Biochemist: The target is a bacterial DUF721 domain-containing protein: MKHIKEAVETFIKKARIGERQEERFIADNWEKIVGSKAGSMTKPFKFKDGKLFVSVENSVAMGEAVYVKKAMIESINRAFKEKKVKEIIMRIEQ

The starting nanobody, numbered sequentially along its chain, is: DVQLVESGGGLVQPGGSLRLSCAASESIISKNAMAWYRQGPGEQRELVAVIFVNGIILYADSVKGRFTISRDNAKNMVYLLMSNLRPEDTAVYYCNRMMEEPWGQGTQVTVSS

A model of the two together, with the target as the first chain:
Amino acid sequence: MKHIKEAVETFIKKARIGERQEERFIADNWEKIVGSKAGSMTKPFKFKDGKLFVSVENSVAMGEAVYVKKAMIESINRAFKEKKVKEIIMRIEQ
Amino acid sequence: DVQLVESGGGLVQPGGSLRLSCAASESIISKNAMAWYRQGPGEQRELVAVIFVNGIILYADSVKGRFTISRDNAKNMVYLLMSNLRPEDTAVYYCNRMMEEPWGQGTQVTVSS
């Protein structure tokens, strides 16, 4: 029992380290992925369980971001060369 | 200030083709997601196509398979090749960076027999 619990806890820590690295990669490369203008209107702030959380500056930018969400996911995953992002969750910045 | 100028519109018959051009005054095409939009009579503006920095493309369902977006970074140009045009494609077409305002004057495309 104790060995199994320790193995599971170690796996969870390694998975979280990978998620933080992926989150940092997305944040550091955001403008290169979405472009300079779109990057000024949006900000990724969390990546967990395949979900990327993005704040959007205003309702106009939100409308366009929602419409192109699928293509944004494809663009990000191309940079990873793997399907890391499964969904983008957007909210208007307060 | 960056200017984007659309051209290549005109009057065509149904089933015809046109190529729209978008010229940038500065070297911005390679650094941005570039998009074509359109606004028909009495309609709201809609996204027609977008090309992302890394070459990923999205088309509106209404034009998929008929329109092709492309760009030439060396020439600071974005293009929209429109094939098999329909009366409902009649609109003023605009080019811009994704999420950018304000928009230019656009170029008129009229599809009529």

Structural biologist: All structures and binding effects here are computed estimates that await experimental confirmation.

Biochemist: The first step is K31I, in the binder's CDR1. What does the lysine do?

Structural biologist: Its backbone hydrogen-bonds to the backbone of target S36. The variant ranks far lower, with no reliable docking. Isoleucine could make the same bond, so the contacts don't explain this.

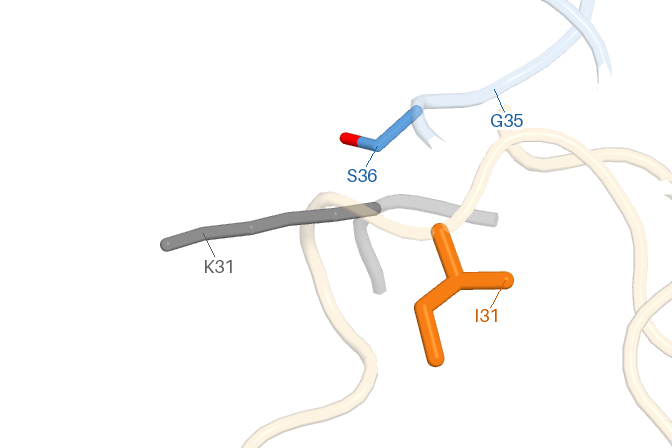
K31I, laid onto the earlier pose near target G35 and S36, with the old side chain gray, the new orange and the target blue. Here and below, any dashes link polar atoms that lie close in one sampled model; the description keeps to bonds found in a majority of the models.

Biochemist: What about E100G in CDR3, where the glutamate forms a salt bridge with target K37?

Structural biologist: Predicted binding is improved, and this becomes the template, the best design so far. Glycine only grazes K37, while binder L47 gains contact with target E64. Binder R97 now lies near the like-charged K37, so the benefit may come from loop freedom rather than electrostatics.

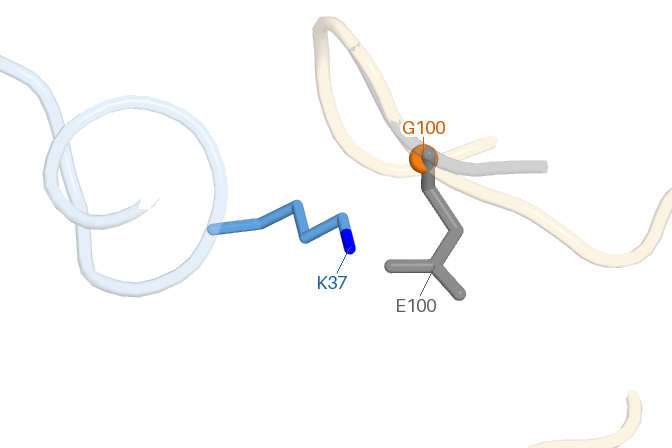
E100G beside target K37.

Biochemist: Binder A33, in CDR1, just brushes target V34 and G35. How does A33H fare?

Structural biologist: It comes out far behind in the prediction, and its placement is uncertain. The ring probably needs more room than there is.

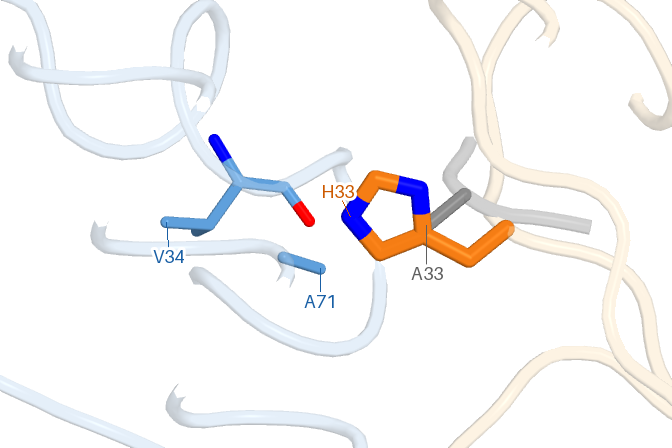
A33H with target V34 and A71.

Biochemist: And V53W in CDR2? The valine lightly touches target K32, I33 and G35.

Structural biologist: That greatly underperforms in silico, yielding no trustworthy complex. Tryptophan may be too bulky to sit against this helix end.

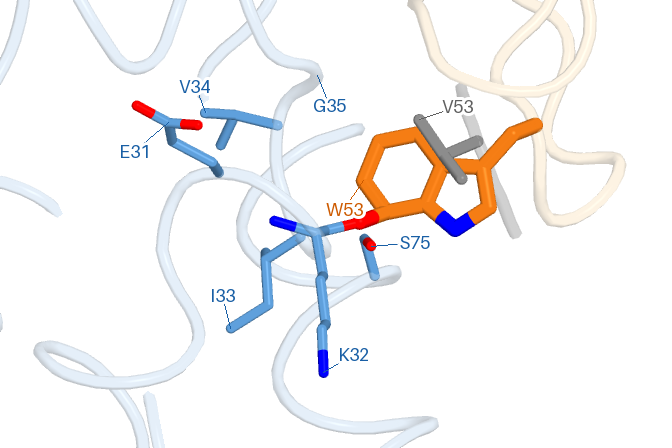
V53W near target K32, I33, V34 and G35.

Biochemist: N32H changes a CDR1 asparagine that hydrogen-bonds to the backbone of target S36 and K37. What happens?

Structural biologist: Predicted binding is sharply reduced. Histidine bonds to S36 and rests against K37, but the asparagine's backbone bonds disappear, as does binder K31's. The small amide seems to suit the start of this helix, where backbone groups need partners.

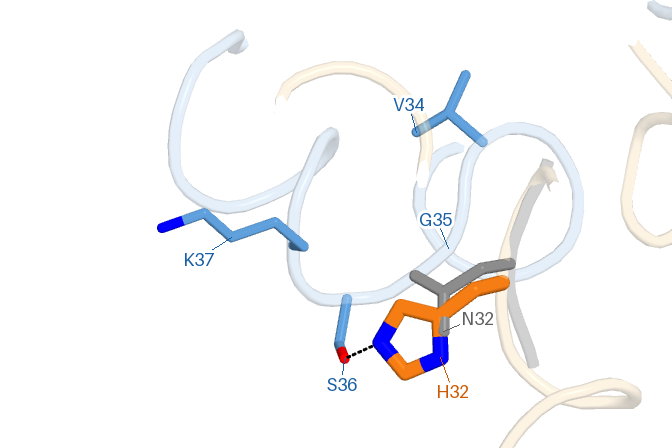
N32H with target V34, G35, S36 and K37.

Biochemist: The template's G100 hardly reaches target K37. What does G100N do?

Structural biologist: It ranks lower. Asparagine contacts K37, and binder A33 and V53 gain backbone bonds to the target, but binder L47 leaves target E64. Since glycine beats both glutamate and asparagine, flexibility may matter most here.

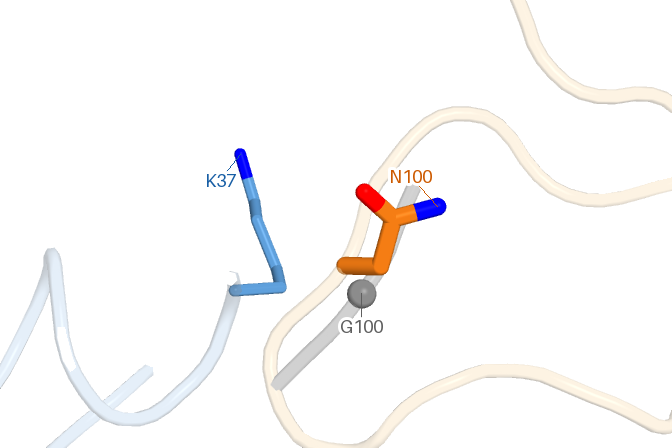
G100N beside target K37.

Biochemist: Next is M99K, in CDR3. Where does the methionine sit?

Structural biologist: Among target A38, M41, T42, A61 and A65, with its backbone hydrogen-bonded to E64. The variant comes out far behind in the prediction and has no dependable docking. Burying a charge in that largely nonpolar pocket is probably costly.

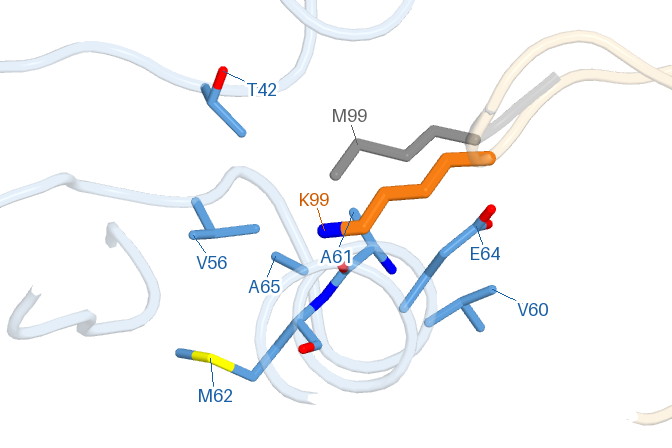
M99K, laid onto the earlier pose near target T42, A61, E64 and A65.

Biochemist: How about A33T, at the alanine that skims target V34 and G35?

Structural biologist: It outperforms the template in silico and replaces it. Threonine hydrogen-bonds to the V34 backbone, apparently offering a polar group while staying small enough to fit.

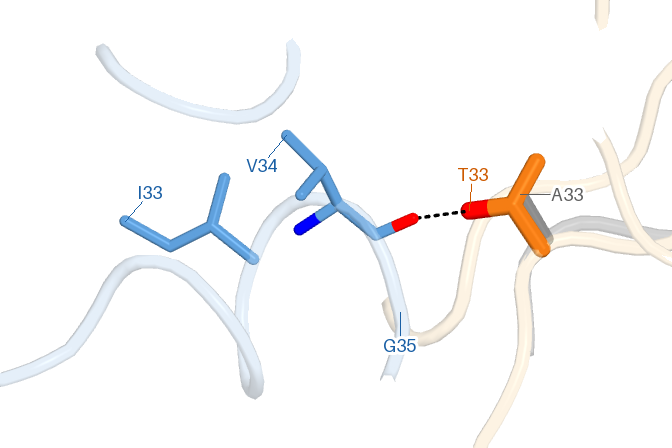
A33T with target I33, V34 and G35.

Biochemist: I56 in CDR2 lies against target A71, E74, S75 and R78. What comes of I56L?

Structural biologist: Predicted binding is reduced. Leucine keeps those partners, but binder F52 loses target S75. Moving the side chain's branch point may disturb its neighbor.

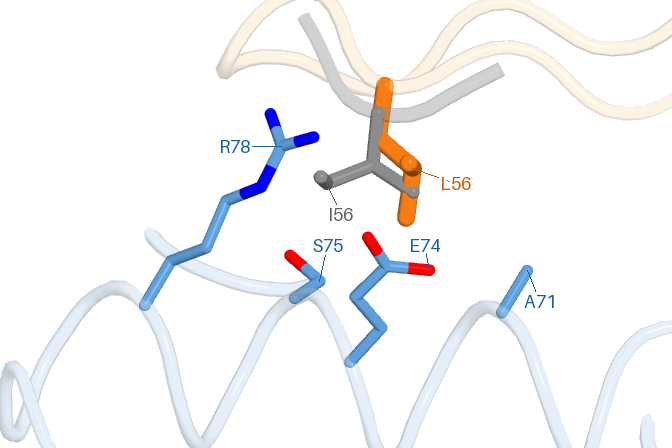
I56L with target A71, E74, S75 and R78.

Biochemist: Now V53P and M98L together. The valine skirts target K32 through G35, and the CDR3 methionine contacts target E64 and V68. What results?

Structural biologist: The pair ranks higher and is carried forward. Proline nestles against I33 and V34, and leucine retains E64 and V68. Binder V50, F52 and M99 gain contact with target V68, V34 and E64, respectively. Snugger nonpolar packing is a plausible reason, though neither substitution can be credited alone.

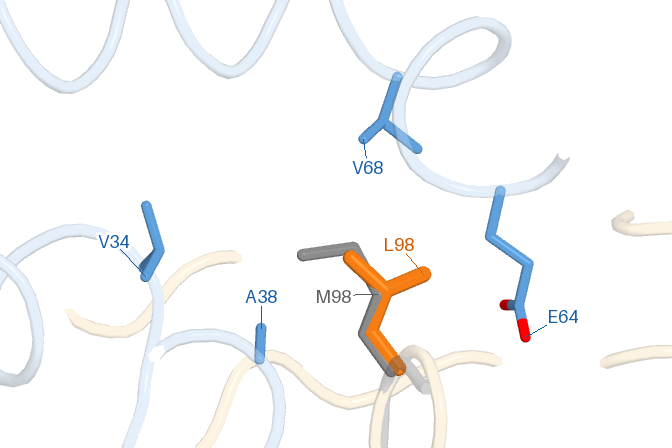
M98L with target V34, A38, E64 and V68.

Biochemist: And L58M, where the CDR2 leucine covers target Y67, V68 and A71?

Structural biologist: Predicted binding is essentially unchanged, so leucine stays. Methionine covers the same residues, although binder V50 loses V68. Either hydrophobic side chain seems adequate.

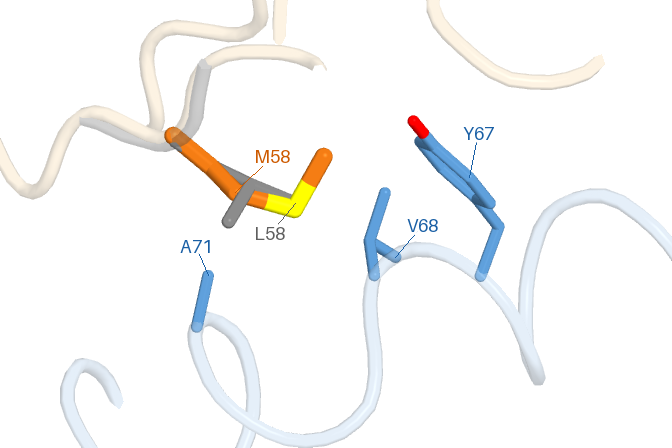
L58M with target Y67, V68 and A71.

Biochemist: T33F with L98P replaces the threonine bonded to target V34 and the leucine touching target E64 and V68. How does that do?

Structural biologist: It ranks far lower, without a credible binding arrangement. Phenylalanine loses the hydroxyl and may crowd the site, while proline could distort CDR3. Either or both could be responsible.

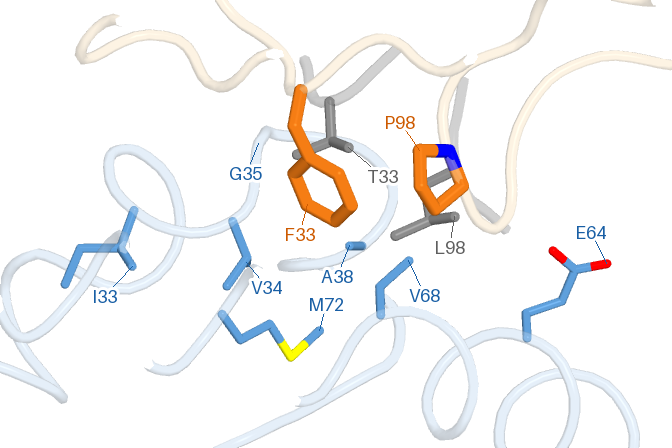
T33F and L98P near target V34, G35, E64 and V68.

Biochemist: What about F52V with L58M? The CDR2 phenylalanine spans target V34, V68, A71, M72 and S75, and the leucine meets Y67, V68 and A71.

Structural biologist: The combination underperforms in silico. Valine makes only glancing contact with target I33, A71 and S75, methionine loses V68, and binder L47 loses Y67. Because L58M alone is about neutral, removing the ring is the likelier cause.

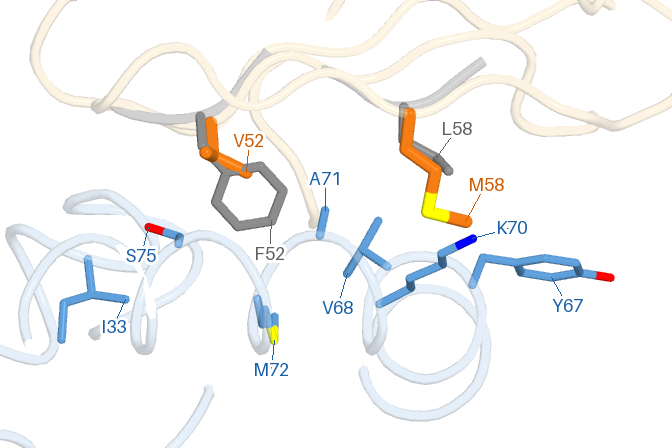
F52V and L58M near target Y67, V68, A71, M72 and S75.

Biochemist: How does T33K compare with the threonine bonded to target V34's backbone?

Structural biologist: Predicted binding is greatly reduced, and no docking is convincing. Together with the histidine result, this suggests that large side chains don't fit, even polar ones.

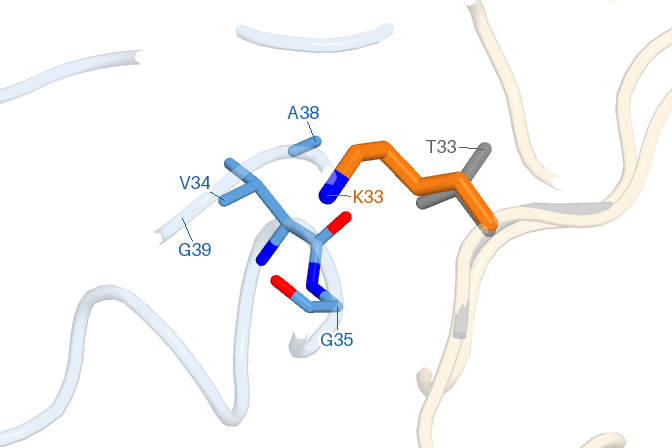
T33K, laid onto the earlier pose near target V34, G35 and A38.

Biochemist: M99S alters the methionine seated among target A38, M41, T42, A61, E64 and A65. What follows?

Structural biologist: The variant comes out far behind in the prediction. Serine keeps the backbone bond to E64 and adds a side-chain bond, but leaves the pocket empty. As with lysine, the loss of a nonpolar filling is the likely cost.

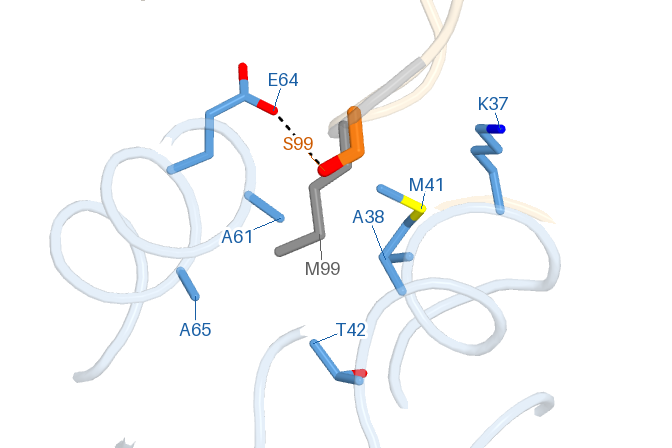
M99S near target A38, M41, T42, A61, E64 and A65.

Biochemist: And I56V, at the isoleucine lying along target A71, E74, S75 and R78?

Structural biologist: It ranks about level, and the template keeps isoleucine. Valine preserves those contacts. Unlike leucine, it shares isoleucine's branching next to the backbone, which may matter more than length.

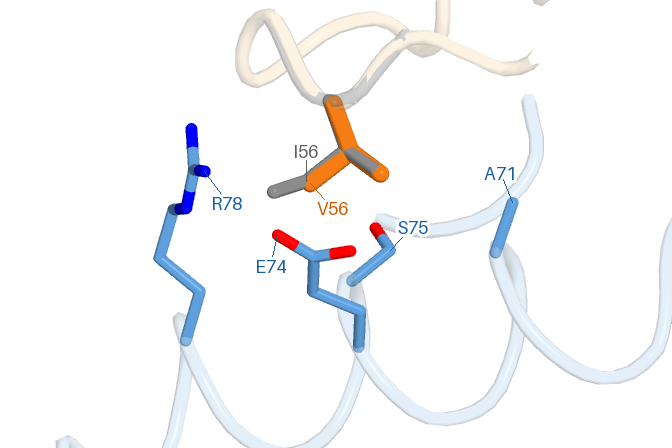
I56V with target A71, E74, S75 and R78.

Biochemist: Which design is best overall?

Structural biologist: The one carrying A33T, V53P, M98L and E100G. It ranks far higher than the start, and its interface is confidently predicted.

Its sequence is: DVQLVESGGGLVQPGGSLRLSCAASESIISKNTMAWYRQGPGEQRELVAVIFPNGIILYADSVKGRFTISRDNAKNMVYLLMSNLRPEDTAVYYCNRLMGEPWGQGTQVTVSS

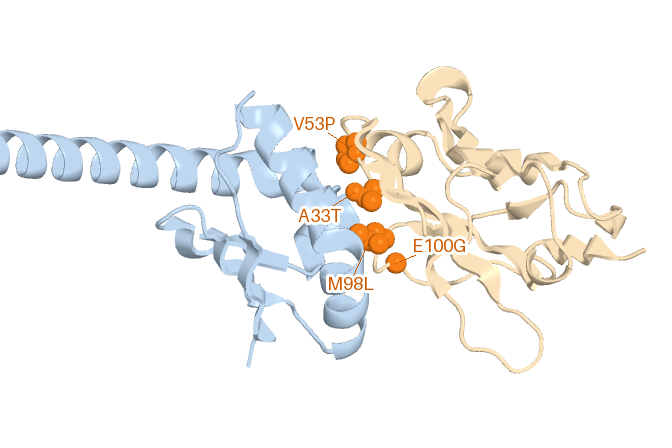
The final complex, with the target pale blue, the binder pale orange and the changed side chains as orange spheres.

Biochemist: So what does this target want from a binder?

Structural biologist: The predictions favor nonpolar packing bordered by compact hydrogen-bonding groups. Binder M99 fills the pocket around target A38, M41 and A65, and the F52 ring covers target V34, V68 and M72. Small polar N32 and T33 bond to the target backbone at V34, S36 and K37. Binder Y37 bonds to target E64, and N54 to S75 and R78, though neither is varied here.

Elsewhere in the binder, the predictions favor lysine over isoleucine at 31, isoleucine or valine at 56, leucine or methionine at 58, glycine at 100, and P53 paired with L98. They argue against bulk at 33 or 53, histidine at 32, shrinking F52, and a charged or small polar residue at 99.